Researcher: The target is a HotDog ACOT-type domain-containing protein from Planctomycetota, possibly a single domain of it.

Target sequence: MSSQSSDPTLISTTHLVKSEDLNHHQTLYAGRCTEWCVQMAYIAAENCFDEARPVVFMSIRSLSMRTPARLGEILRFEGRVDYIGESTIGIKVDAWKLQPKDDPKPVATGTFLFCTVDEQGRAEPHGLPALAGASSASQRRWKQDDLAVGRSPA

Starting nanobody, numbered sequentially along the chain: QVQLVESGGGLVQAGGSLKVSCAASGRTLSKPASAWFRQAPGKEREFVSGIITRNLRPYADSVKGRFTISRDNTKNTVSLQMDSLKPEDTAVYYCAALERNSNKDLSVEDIDYWGQGTQVTVSS

This is the structural model for those sequences.
């Protein structure tokens, strides 16, 4: 489990895989896992602000399923800010299944884009400064993907 | 009108720890973001860590898991606890402050106030 205990922006949620969460192959339904990833990402995006404000989900930039999860397994989801645009916030989520006697196994990883909005649902600058080091290839790709989401002219 | 003064730099052996602190005085900044930058000999000044909001504290990849930024509002200080130090961490460490708005970044070009710097040297 890649935990950065010295990073206060790293937050987590935990989910028990129940019978209602399974597909016909007796593994965690990918849609449910995706829902849990987006919920983790939403919480992480809201956590950027001292006071709650409207944010909306814009896109799944990437999502990879690694290891199946089964009935009764416990999943830990971790979210962190990976990108700050003008009106957007990019979140990386990692999910692991916890194992009693072994290191956690990766279940999923993804990147998700959120947007701060006004009362009419239009994009609104959030006032957060962009992360330093934005010249990396990762940050350039985030910026490209952010711009490609396509927002209505205001 | 705003002065930032760093302290706590020095010489430390690889694997050791050091804490640098930054005291602010003068005008109270509106919605400040605080940051630490560093500059090694022959290199550009680079971002190390910042506090944008209480809950948003980014770290450069090279220091994640080893450095911890904190703020003490009663003393008006921002500190950087540096653990597991490496020779590559040797640099002058600069305290930085920025009044937040939507058209600024935590970048050298956008920083509003700089401290004088404090030297950190990590011997092998």
């Amino acid at each position: 489990m890649s935990s950065q205990s010295s990073d206060p922006t790293l937050i987590s949620t935990t989910h028990l895989v129940k019978s209602e969460d399974l597909n016909h192959h007796q593994t965690l339904y990918a849609g449910r896992c995706t829902e849990w990833c987006v919920q983790m990402a939403y919480i992480a995006a809201e956590n950027c602000f001292d006071e709650a404000r409207p944010v909306v989900f814009m896109s799944i930039r990437s999502l990879s399923m690694r290891t199946p999860a089964r009935l009764g397994e416990i999943l830990r989801f971790e979210g962190r800010v990976d990108y700050i645009g003008e009106s957007t916030i990019g979140i990386k989520v990692d999910a692991w299944k916890l194992q009693p006697k072994d290191d956690p196994k990766p279940v999923a990883t993804g990147t998700f884009l959120f947007c701060t909005v006004d009362e009419q649902g239009r994009a609104e600058p959030h006032g957060l400064p962009a992360l330093a080091g934005a010249s990396s290839a990762s940050q350039r790709r985030w910026k490209q993907d952010d711009l490609a989401v396509g927002r209505s002219p205001a | 009108q705003v002065q930032l003064v760093e302290s706590g730099g020095g010489l430390v052996q690889a694997g050791g720890s050091l804490k640098v602190s930054c005291a602010a005085s003068g005008r109270t900044l509106s919605k400040p973001a605080s940051a630490w930058f560093r500059q090694a000999p022959g290199k550009e000044r680079e971002f190390v860590s910042g506090i944008i909001t209480r809950n948003l504290r980014p770290y450069a990849d090279s220091v994640k898991g080893r450095f911890t930024i904190s703020r003490d509002n009663t003393k008006n200080t921002v500190s950087l606890q540096m653990d597991s130090l490496k020779p590559e961490d040797t640099a002058v460490y600069y305290c930085a402050a920025l009044e937040r708005n939507s058209n600024k970044d935590l970048s050298v070009e956008d920083i509003d106030y700089w401290g004088q710097g404090t030297q950190v040297t990590v011997s092998s």

All structures and outcomes here are computed predictions, untested by experiment.

The first trial makes R57T in CDR2, where Arg57 rests against the target's Pro8 and Thr9, and I111M in CDR3, which has no steady contact. Is affinity gained or lost?

Modeller: It gains predicted affinity, so this becomes the running best. Thr57 keeps only the target's Pro8, Met111 makes no steady contact, and the binder's Lys104 gains a backbone hydrogen bond to the target's Ala130. Neither swap can be credited alone.

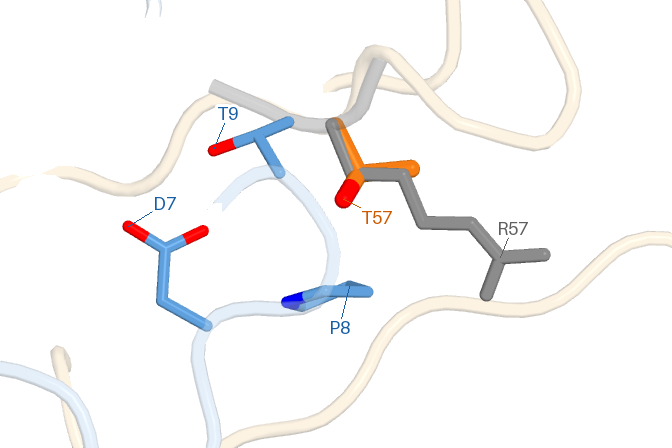
R57T beside the target's Asp7, Pro8 and Thr9, with the old side chain gray, the new one orange and target residues blue. Here and below, any dashes link polar atoms that lie close in one sampled model; only those that persist from model to model count as bonds in the text.

Researcher: Next come R100Y and L106M in CDR3. Arg100 grazes the target's His126 and Gly127; Leu106 lies against its Pro129 and Ala132 and bonds to Ala130 backbone to backbone. Is binding gained or reduced?

Modeller: Reduced, in the prediction. The variant has no reliable placement, so contacts cannot show which swap hurts.

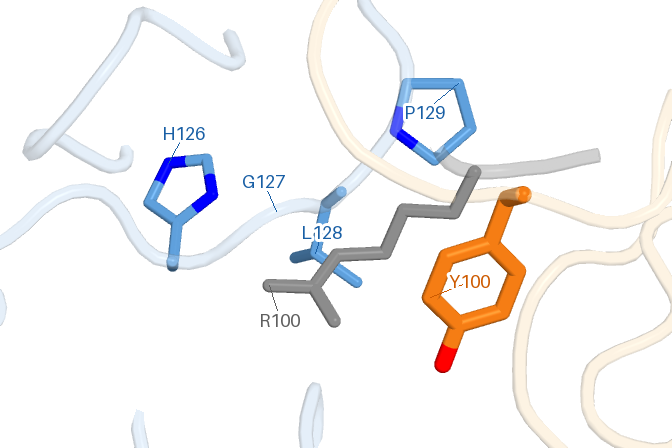
R100Y near the target's His126, Gly127, Leu128 and Pro129.

Researcher: K104F and D105V change CDR3 residues that both meet the target's Ala130, Lys104 through its backbone and Asp105 by packing. Do they strengthen binding?

Modeller: No, predicted binding gets far weaker, and the model cannot settle on a complex. Adjacent hydrophobic replacements may disturb the loop shape that presents the backbone.

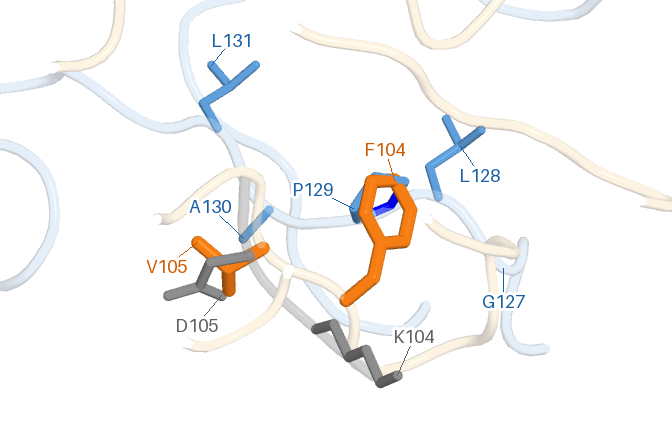
K104F and D105V, laid onto the earlier design's pose, by the target's Gly127 through Leu131.

Researcher: Take R54A with D105L. Arg54 in CDR2 forms a salt bridge and hydrogen bonds with the target's Asp50, while Asp105 touches its Ala130. Is the hold reduced?

Modeller: Yes, the modelled hold is reduced. Leu105 still touches the target's Ala130, but Ala54 keeps only its own backbone bond to Asp50. Losing the charge pair is the likely cost.

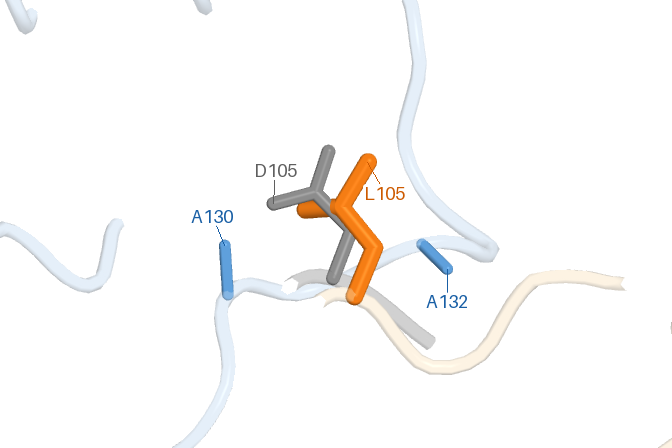
D105L beside the target's Ala130 and Ala132.

Researcher: P58T replaces a CDR2 proline set against the target's Leu131, and L106Q the leucine along its Pro129, Ala130 and Ala132. Does this variant bind more tightly than the running best?

Modeller: No, less tightly, by prediction. Thr58 only skims the target's Leu131, and Gln106 retains just Ala132. The binder also loses Arg54's salt bridge and Thr57's contact with the target's Pro8. Polar replacements probably suit this nonpolar stretch poorly.

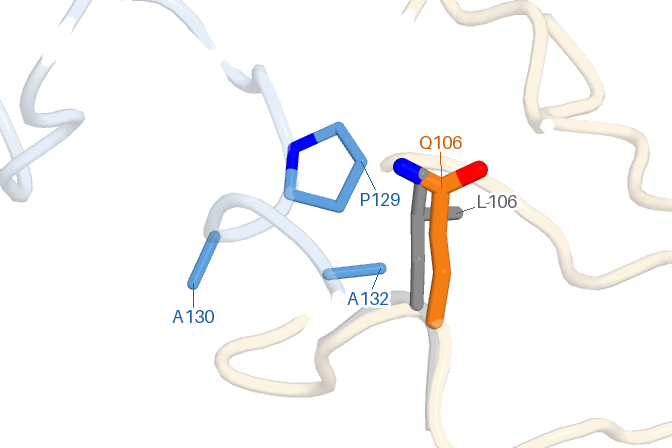
L106Q against the target's Pro129, Ala130 and Ala132.

Researcher: Now P32F and R100L. Pro32 in CDR1 has no steady contact, and Arg100 brushes the target's His126 and Gly127. Tighter or looser?

Modeller: Much tighter, as computed, and both swaps enter the running best. Phe32 makes no steady contact, and Leu100 only brushes the target's Gly127 and Pro129. The binder's Asn101 gains a backbone hydrogen bond to that Gly127, while its Thr53 leaves the target's Asp50. CDR3 may sit better, but the contacts hardly explain so large a gain.

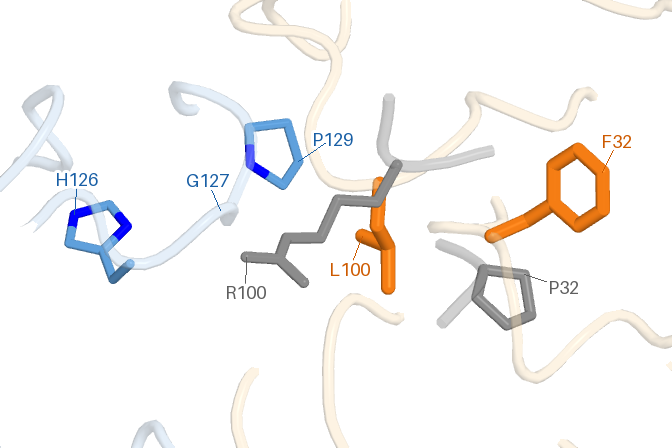
R100L and P32F, with the target's His126, Gly127 and Pro129.

Researcher: T53Y changes a CDR2 threonine that touches the target's Cys48 and hydrogen-bonds to its backbone. N103K changes a CDR3 residue without steady contact. Does the variant lose or gain affinity?

Modeller: It loses a great deal of predicted affinity, and no dependable pose emerges. Tyrosine may be too large where threonine's short hydroxyl fits, though Lys103 could contribute.

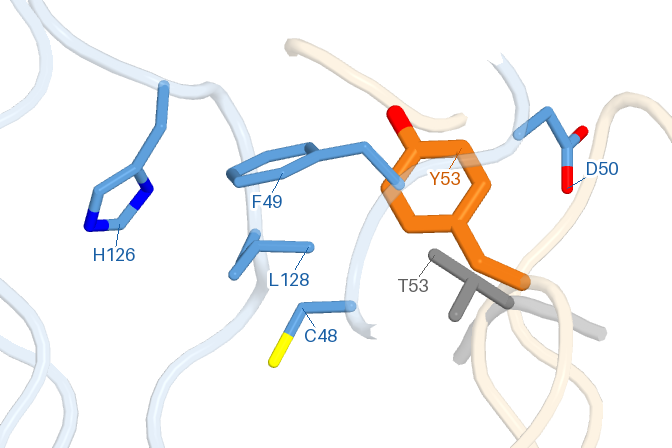
T53Y near the target's Cys48, Phe49, Asp50, His126 and Leu128.

Researcher: What about T57R and D105Y? Thr57 now just skims the target's Asp7, Pro8 and Thr9, and Asp105 touches its Ala130. Is binding gained or reduced?

Modeller: Neither; predicted binding is about unchanged, so the running best stays. Arg57 meets the target's Pro8 and Tyr105 its Ala130, while the binder's Leu106 loses Pro129. Both positions may tolerate these larger residues, or their effects may cancel.

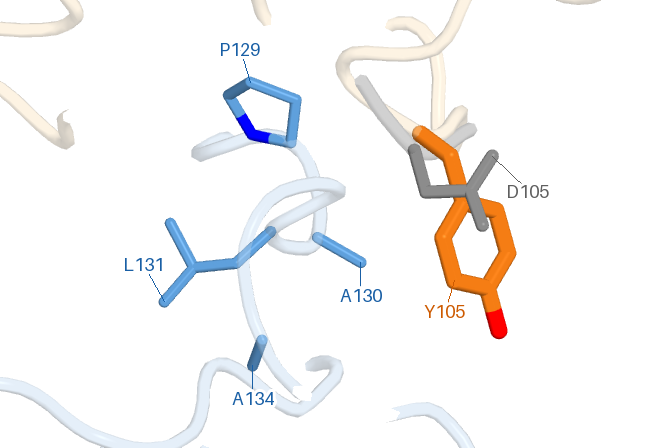
D105Y beside the target's Pro129, Ala130, Leu131 and Ala134.

Researcher: R54Y and N55D alter CDR2, where Arg54 pairs with the target's Asp50 and Asn55 touches and hydrogen-bonds to its Asn47. Do they strengthen binding?

Modeller: No, modelled binding gets much weaker, with no trustworthy arrangement. Removing a positive charge and adding a negative one probably clashes with the target's acidic Glu46 and Asp50.

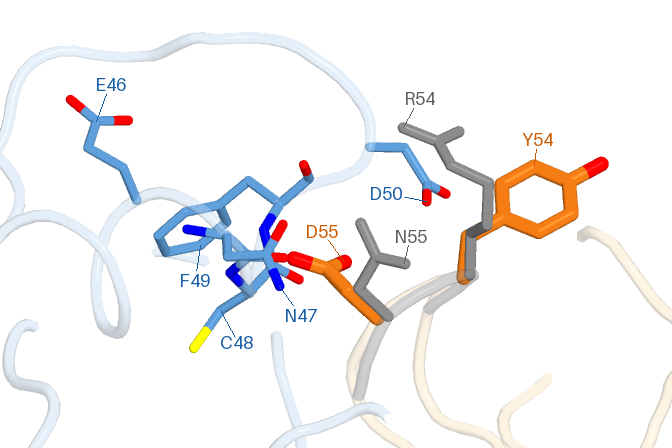
N55D and R54Y, laid onto the earlier design's pose, by the target's Glu46 through Asp50.

Researcher: R54E reverses the charge facing the target's Asp50, and L100V shortens the leucine grazing its Gly127 and Pro129. Do they reduce the hold?

Modeller: Yes, the predicted hold is greatly reduced. Glu54 keeps only a backbone bond to the target's Asp50, and Val100 only grazes its Gly127. Repulsion in place of a salt bridge is the likeliest reason.

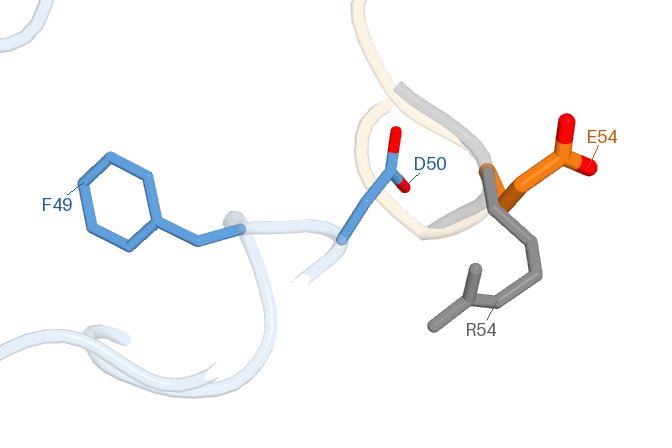
R54E beside the target's Phe49 and Asp50.

Researcher: The next trial pairs L100Y with D105S. Leu100 lightly contacts the target's Gly127 and Pro129, and Asp105 its Ala130. Does it bind more tightly than the running best?

Modeller: Yes, more tightly in the model, making it the running best. Tyr100 lies against the target's Leu128 and Pro129, and Ser105 keeps Ala130. The binder's Ala33 and Thr53 also reach the target's Pro129 and Leu128, respectively. Aromatic rings stack well on proline, which may help. Tyr100 fared worse earlier alongside Met106, so context seems to matter.

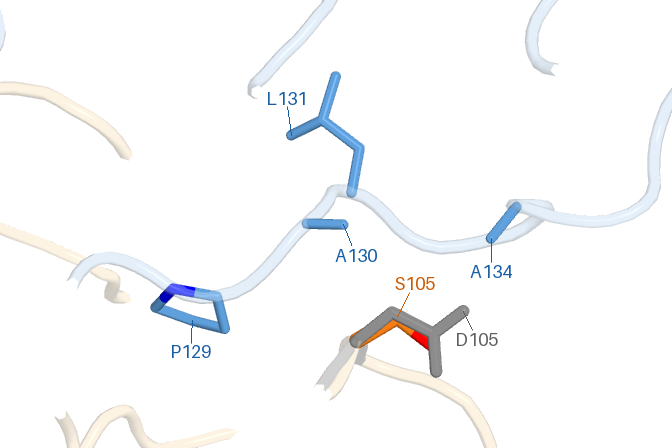
D105S beside the target's Pro129, Ala130, Leu131 and Ala134.

Researcher: Y100L removes that ring from the target's Leu128 and Pro129, and N101G changes the CDR3 residue backbone-bonded to its Gly127. Tighter or looser?

Modeller: Neither, really, in the prediction, and the running best stands. Leu100 makes only glancing contact, the binder's Thr53 loses the target's Leu128, and Asn55 loses its bond to the target's Asn47 backbone. Gly101 keeps the Gly127 bond, which needs no side chain. The ring thus seems dispensable here.

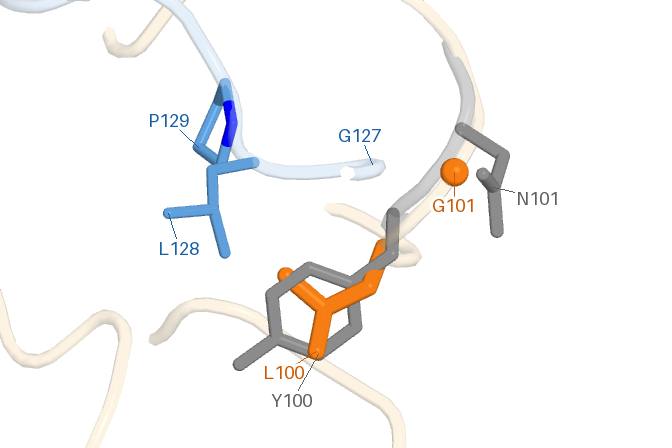
Y100L and N101G along the target's Gly127, Leu128 and Pro129.

Researcher: Consider S105N and L106M. Ser105 touches the target's Ala130, and Leu106 spans its Pro129, Ala130 and Ala132. Is affinity lost or gained?

Modeller: It loses predicted affinity. Met106 keeps leucine's contacts and Asn105 adds the target's Ala134, so contacts do not explain the drop. Both trials with Met106 fare worse, hinting that branched leucine fits better than flexible methionine.

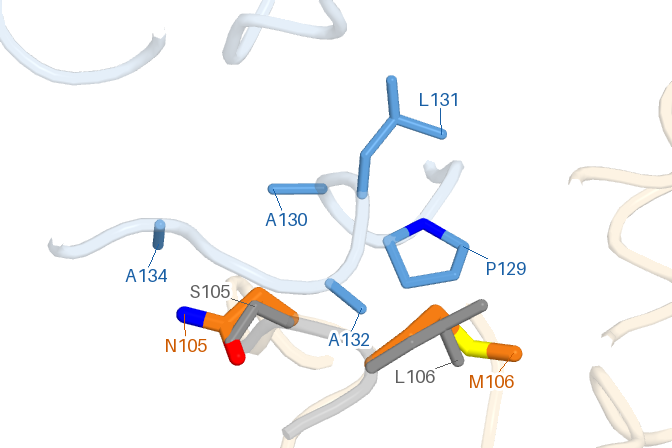
L106M and S105N along the target's Pro129 through Ala132, and Ala134.

Researcher: I52F and P58Y put rings into CDR2, where Ile52 sits against the target's Leu128 and Pro129, and Pro58 against its Leu131. Is binding gained or reduced?

Modeller: Sharply reduced, as modelled, without a credible placement. The rings may overcrowd this patch, and losing proline could loosen the binder's backbone.

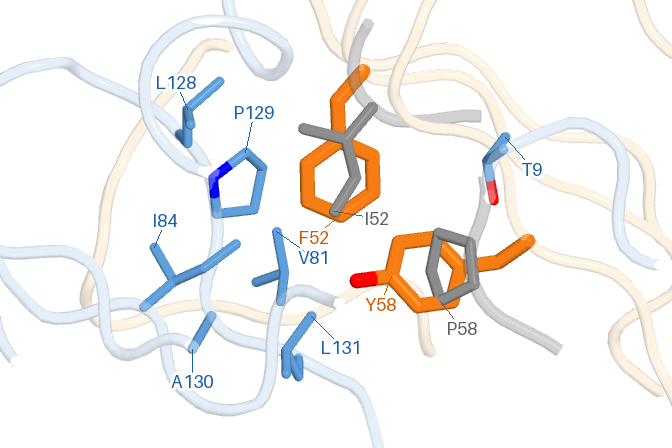
I52F and P58Y near the target's Val81, Ile84 and Leu128 through Leu131.

Researcher: Also in CDR2 are L56F and Y59V. Leu56 contacts the target's Cys48 and Val81, and Tyr59 its Pro8. Do these strengthen binding?

Modeller: No, predicted binding gets far weaker. Phe56 additionally reaches the target's Ile84, Leu128 and Leu131, but Val59 has no steady contact. The binder's Asn55 loses its bond to the target's Asn47 backbone, and Leu106 leaves Ala132. The bulkier Phe56 may displace its neighbours, or losing Tyr59 may outweigh the added packing.

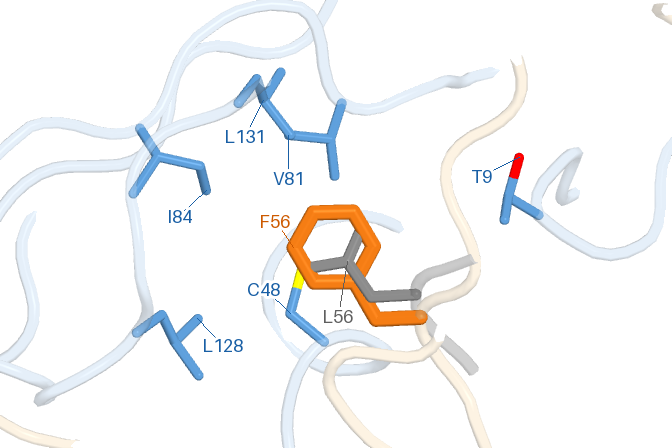
L56F among the target's Cys48, Val81, Ile84, Leu128 and Leu131.

Researcher: R54N replaces the partner of the target's Asp50, and T57L the threonine skimming its Asp7, Pro8 and Thr9. Is the hold reduced?

Modeller: Yes, the computed hold drops greatly, and the binder shifts. Asn54's backbone bonds to the target's Asn47 instead, and Leu57 meets its Val81 and Leu131. The binder's Thr53 moves onto the target's Phe49 and Asp50, while Asn55 loses a hydrogen bond and Leu56 leaves the target's Cys48. Arg54 may anchor the loop's position.

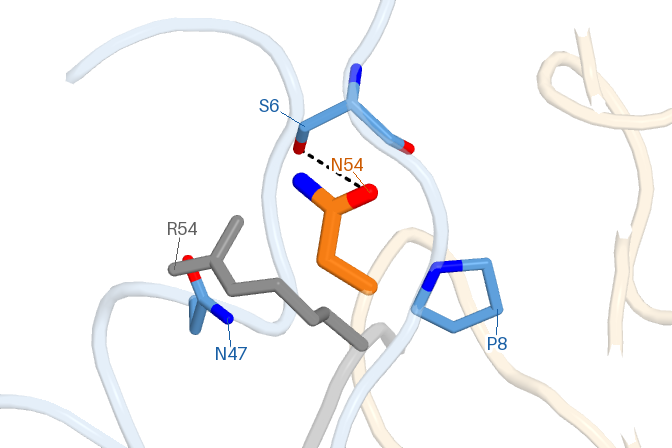
R54N, with the old binder laid onto the new pose, near the target's Ser6, Pro8 and Asn47.

Researcher: N101H and S105H change the residues bonded to the target's Gly127 and touching its Ala130, respectively. Does this bind more tightly than the running best?

Modeller: No, it is predicted to bind less tightly. Both histidines keep those contacts, and His101 also leans on the target's Gly127, but the binder's Leu106 loses the target's Pro129 and Ala132. The rings may nudge CDR3 out of place.

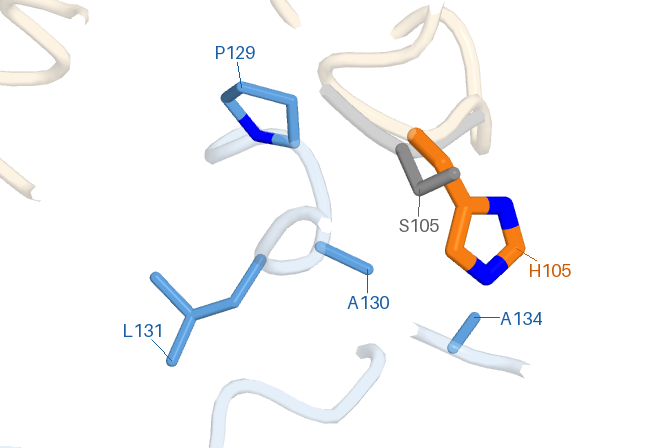
S105H beside the target's Pro129, Ala130, Leu131 and Ala134.

Researcher: I52A trims the isoleucine against the target's Leu128 and Pro129, and S105T adds a methyl beside its Ala130. Tighter or looser?

Modeller: Far looser, by prediction, with no convincing complex. Alanine probably leaves a hydrophobic gap. Since the Phe52 variant also fares badly, size may matter in both directions, though neither swap appears alone.

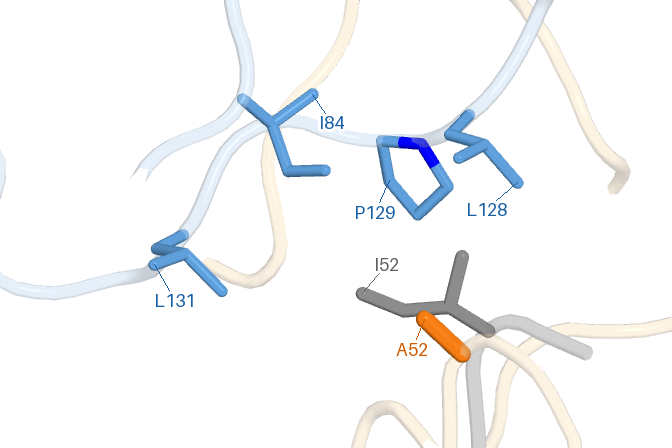
I52A near the target's Ile84, Leu128, Pro129 and Leu131.

Researcher: Which design is best overall, and what does this target want?

Modeller: The design from the L100Y and D105S trial, carrying P32F, R57T, R100Y, D105S and I111M. It is predicted to bind far better than the start, with a confidently modelled interface.

Final sequence: QVQLVESGGGLVQAGGSLKVSCAASGRTLSKFASAWFRQAPGKEREFVSGIITRNLTPYADSVKGRFTISRDNTKNTVSLQMDSLKPEDTAVYYCAALEYNSNKSLSVEDMDYWGQGTQVTVSS

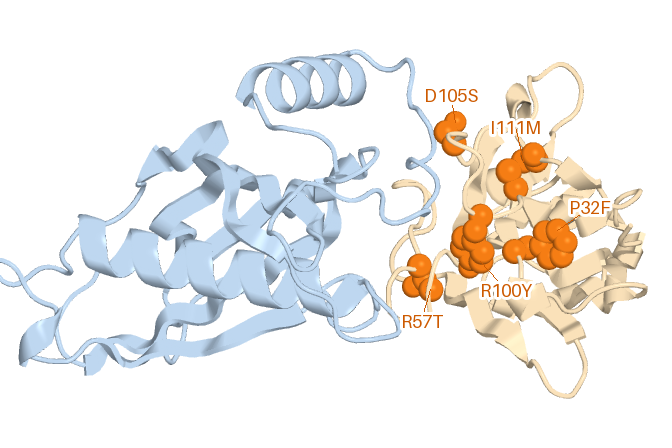
The final complex, with the target pale blue, the binder pale orange and side chains that differ from the start as orange spheres.

Modeller: The predictions favor a binder that grips two regions. At the target's Asn47 to Asp50, they favor a small hydrogen-bonding Thr53, a neutral amide at Asn55 and, most consistently, the positive Arg54 facing Asp50.

Along the target's Gly127 to Ala132 loop, they favor backbone hydrogen bonds from binder positions 101, 104 and 106, with well-fitted nonpolar packing from Ile52, Pro58 and Leu106, supported by Ala33, Phe47 and Leu98. Tyrosine or leucine serves at binder position 100, and serine suits 105. The binder's Leu56 covers the target's Cys48 and Val81, and Tyr59 its Pro8.

They disfavor acidic residues at binder positions 54 and 55, rings at 52, 53, 56 and 58, alanine at 52, and methionine or glutamine at 106. Because every swap comes paired, these single-position preferences remain inferences.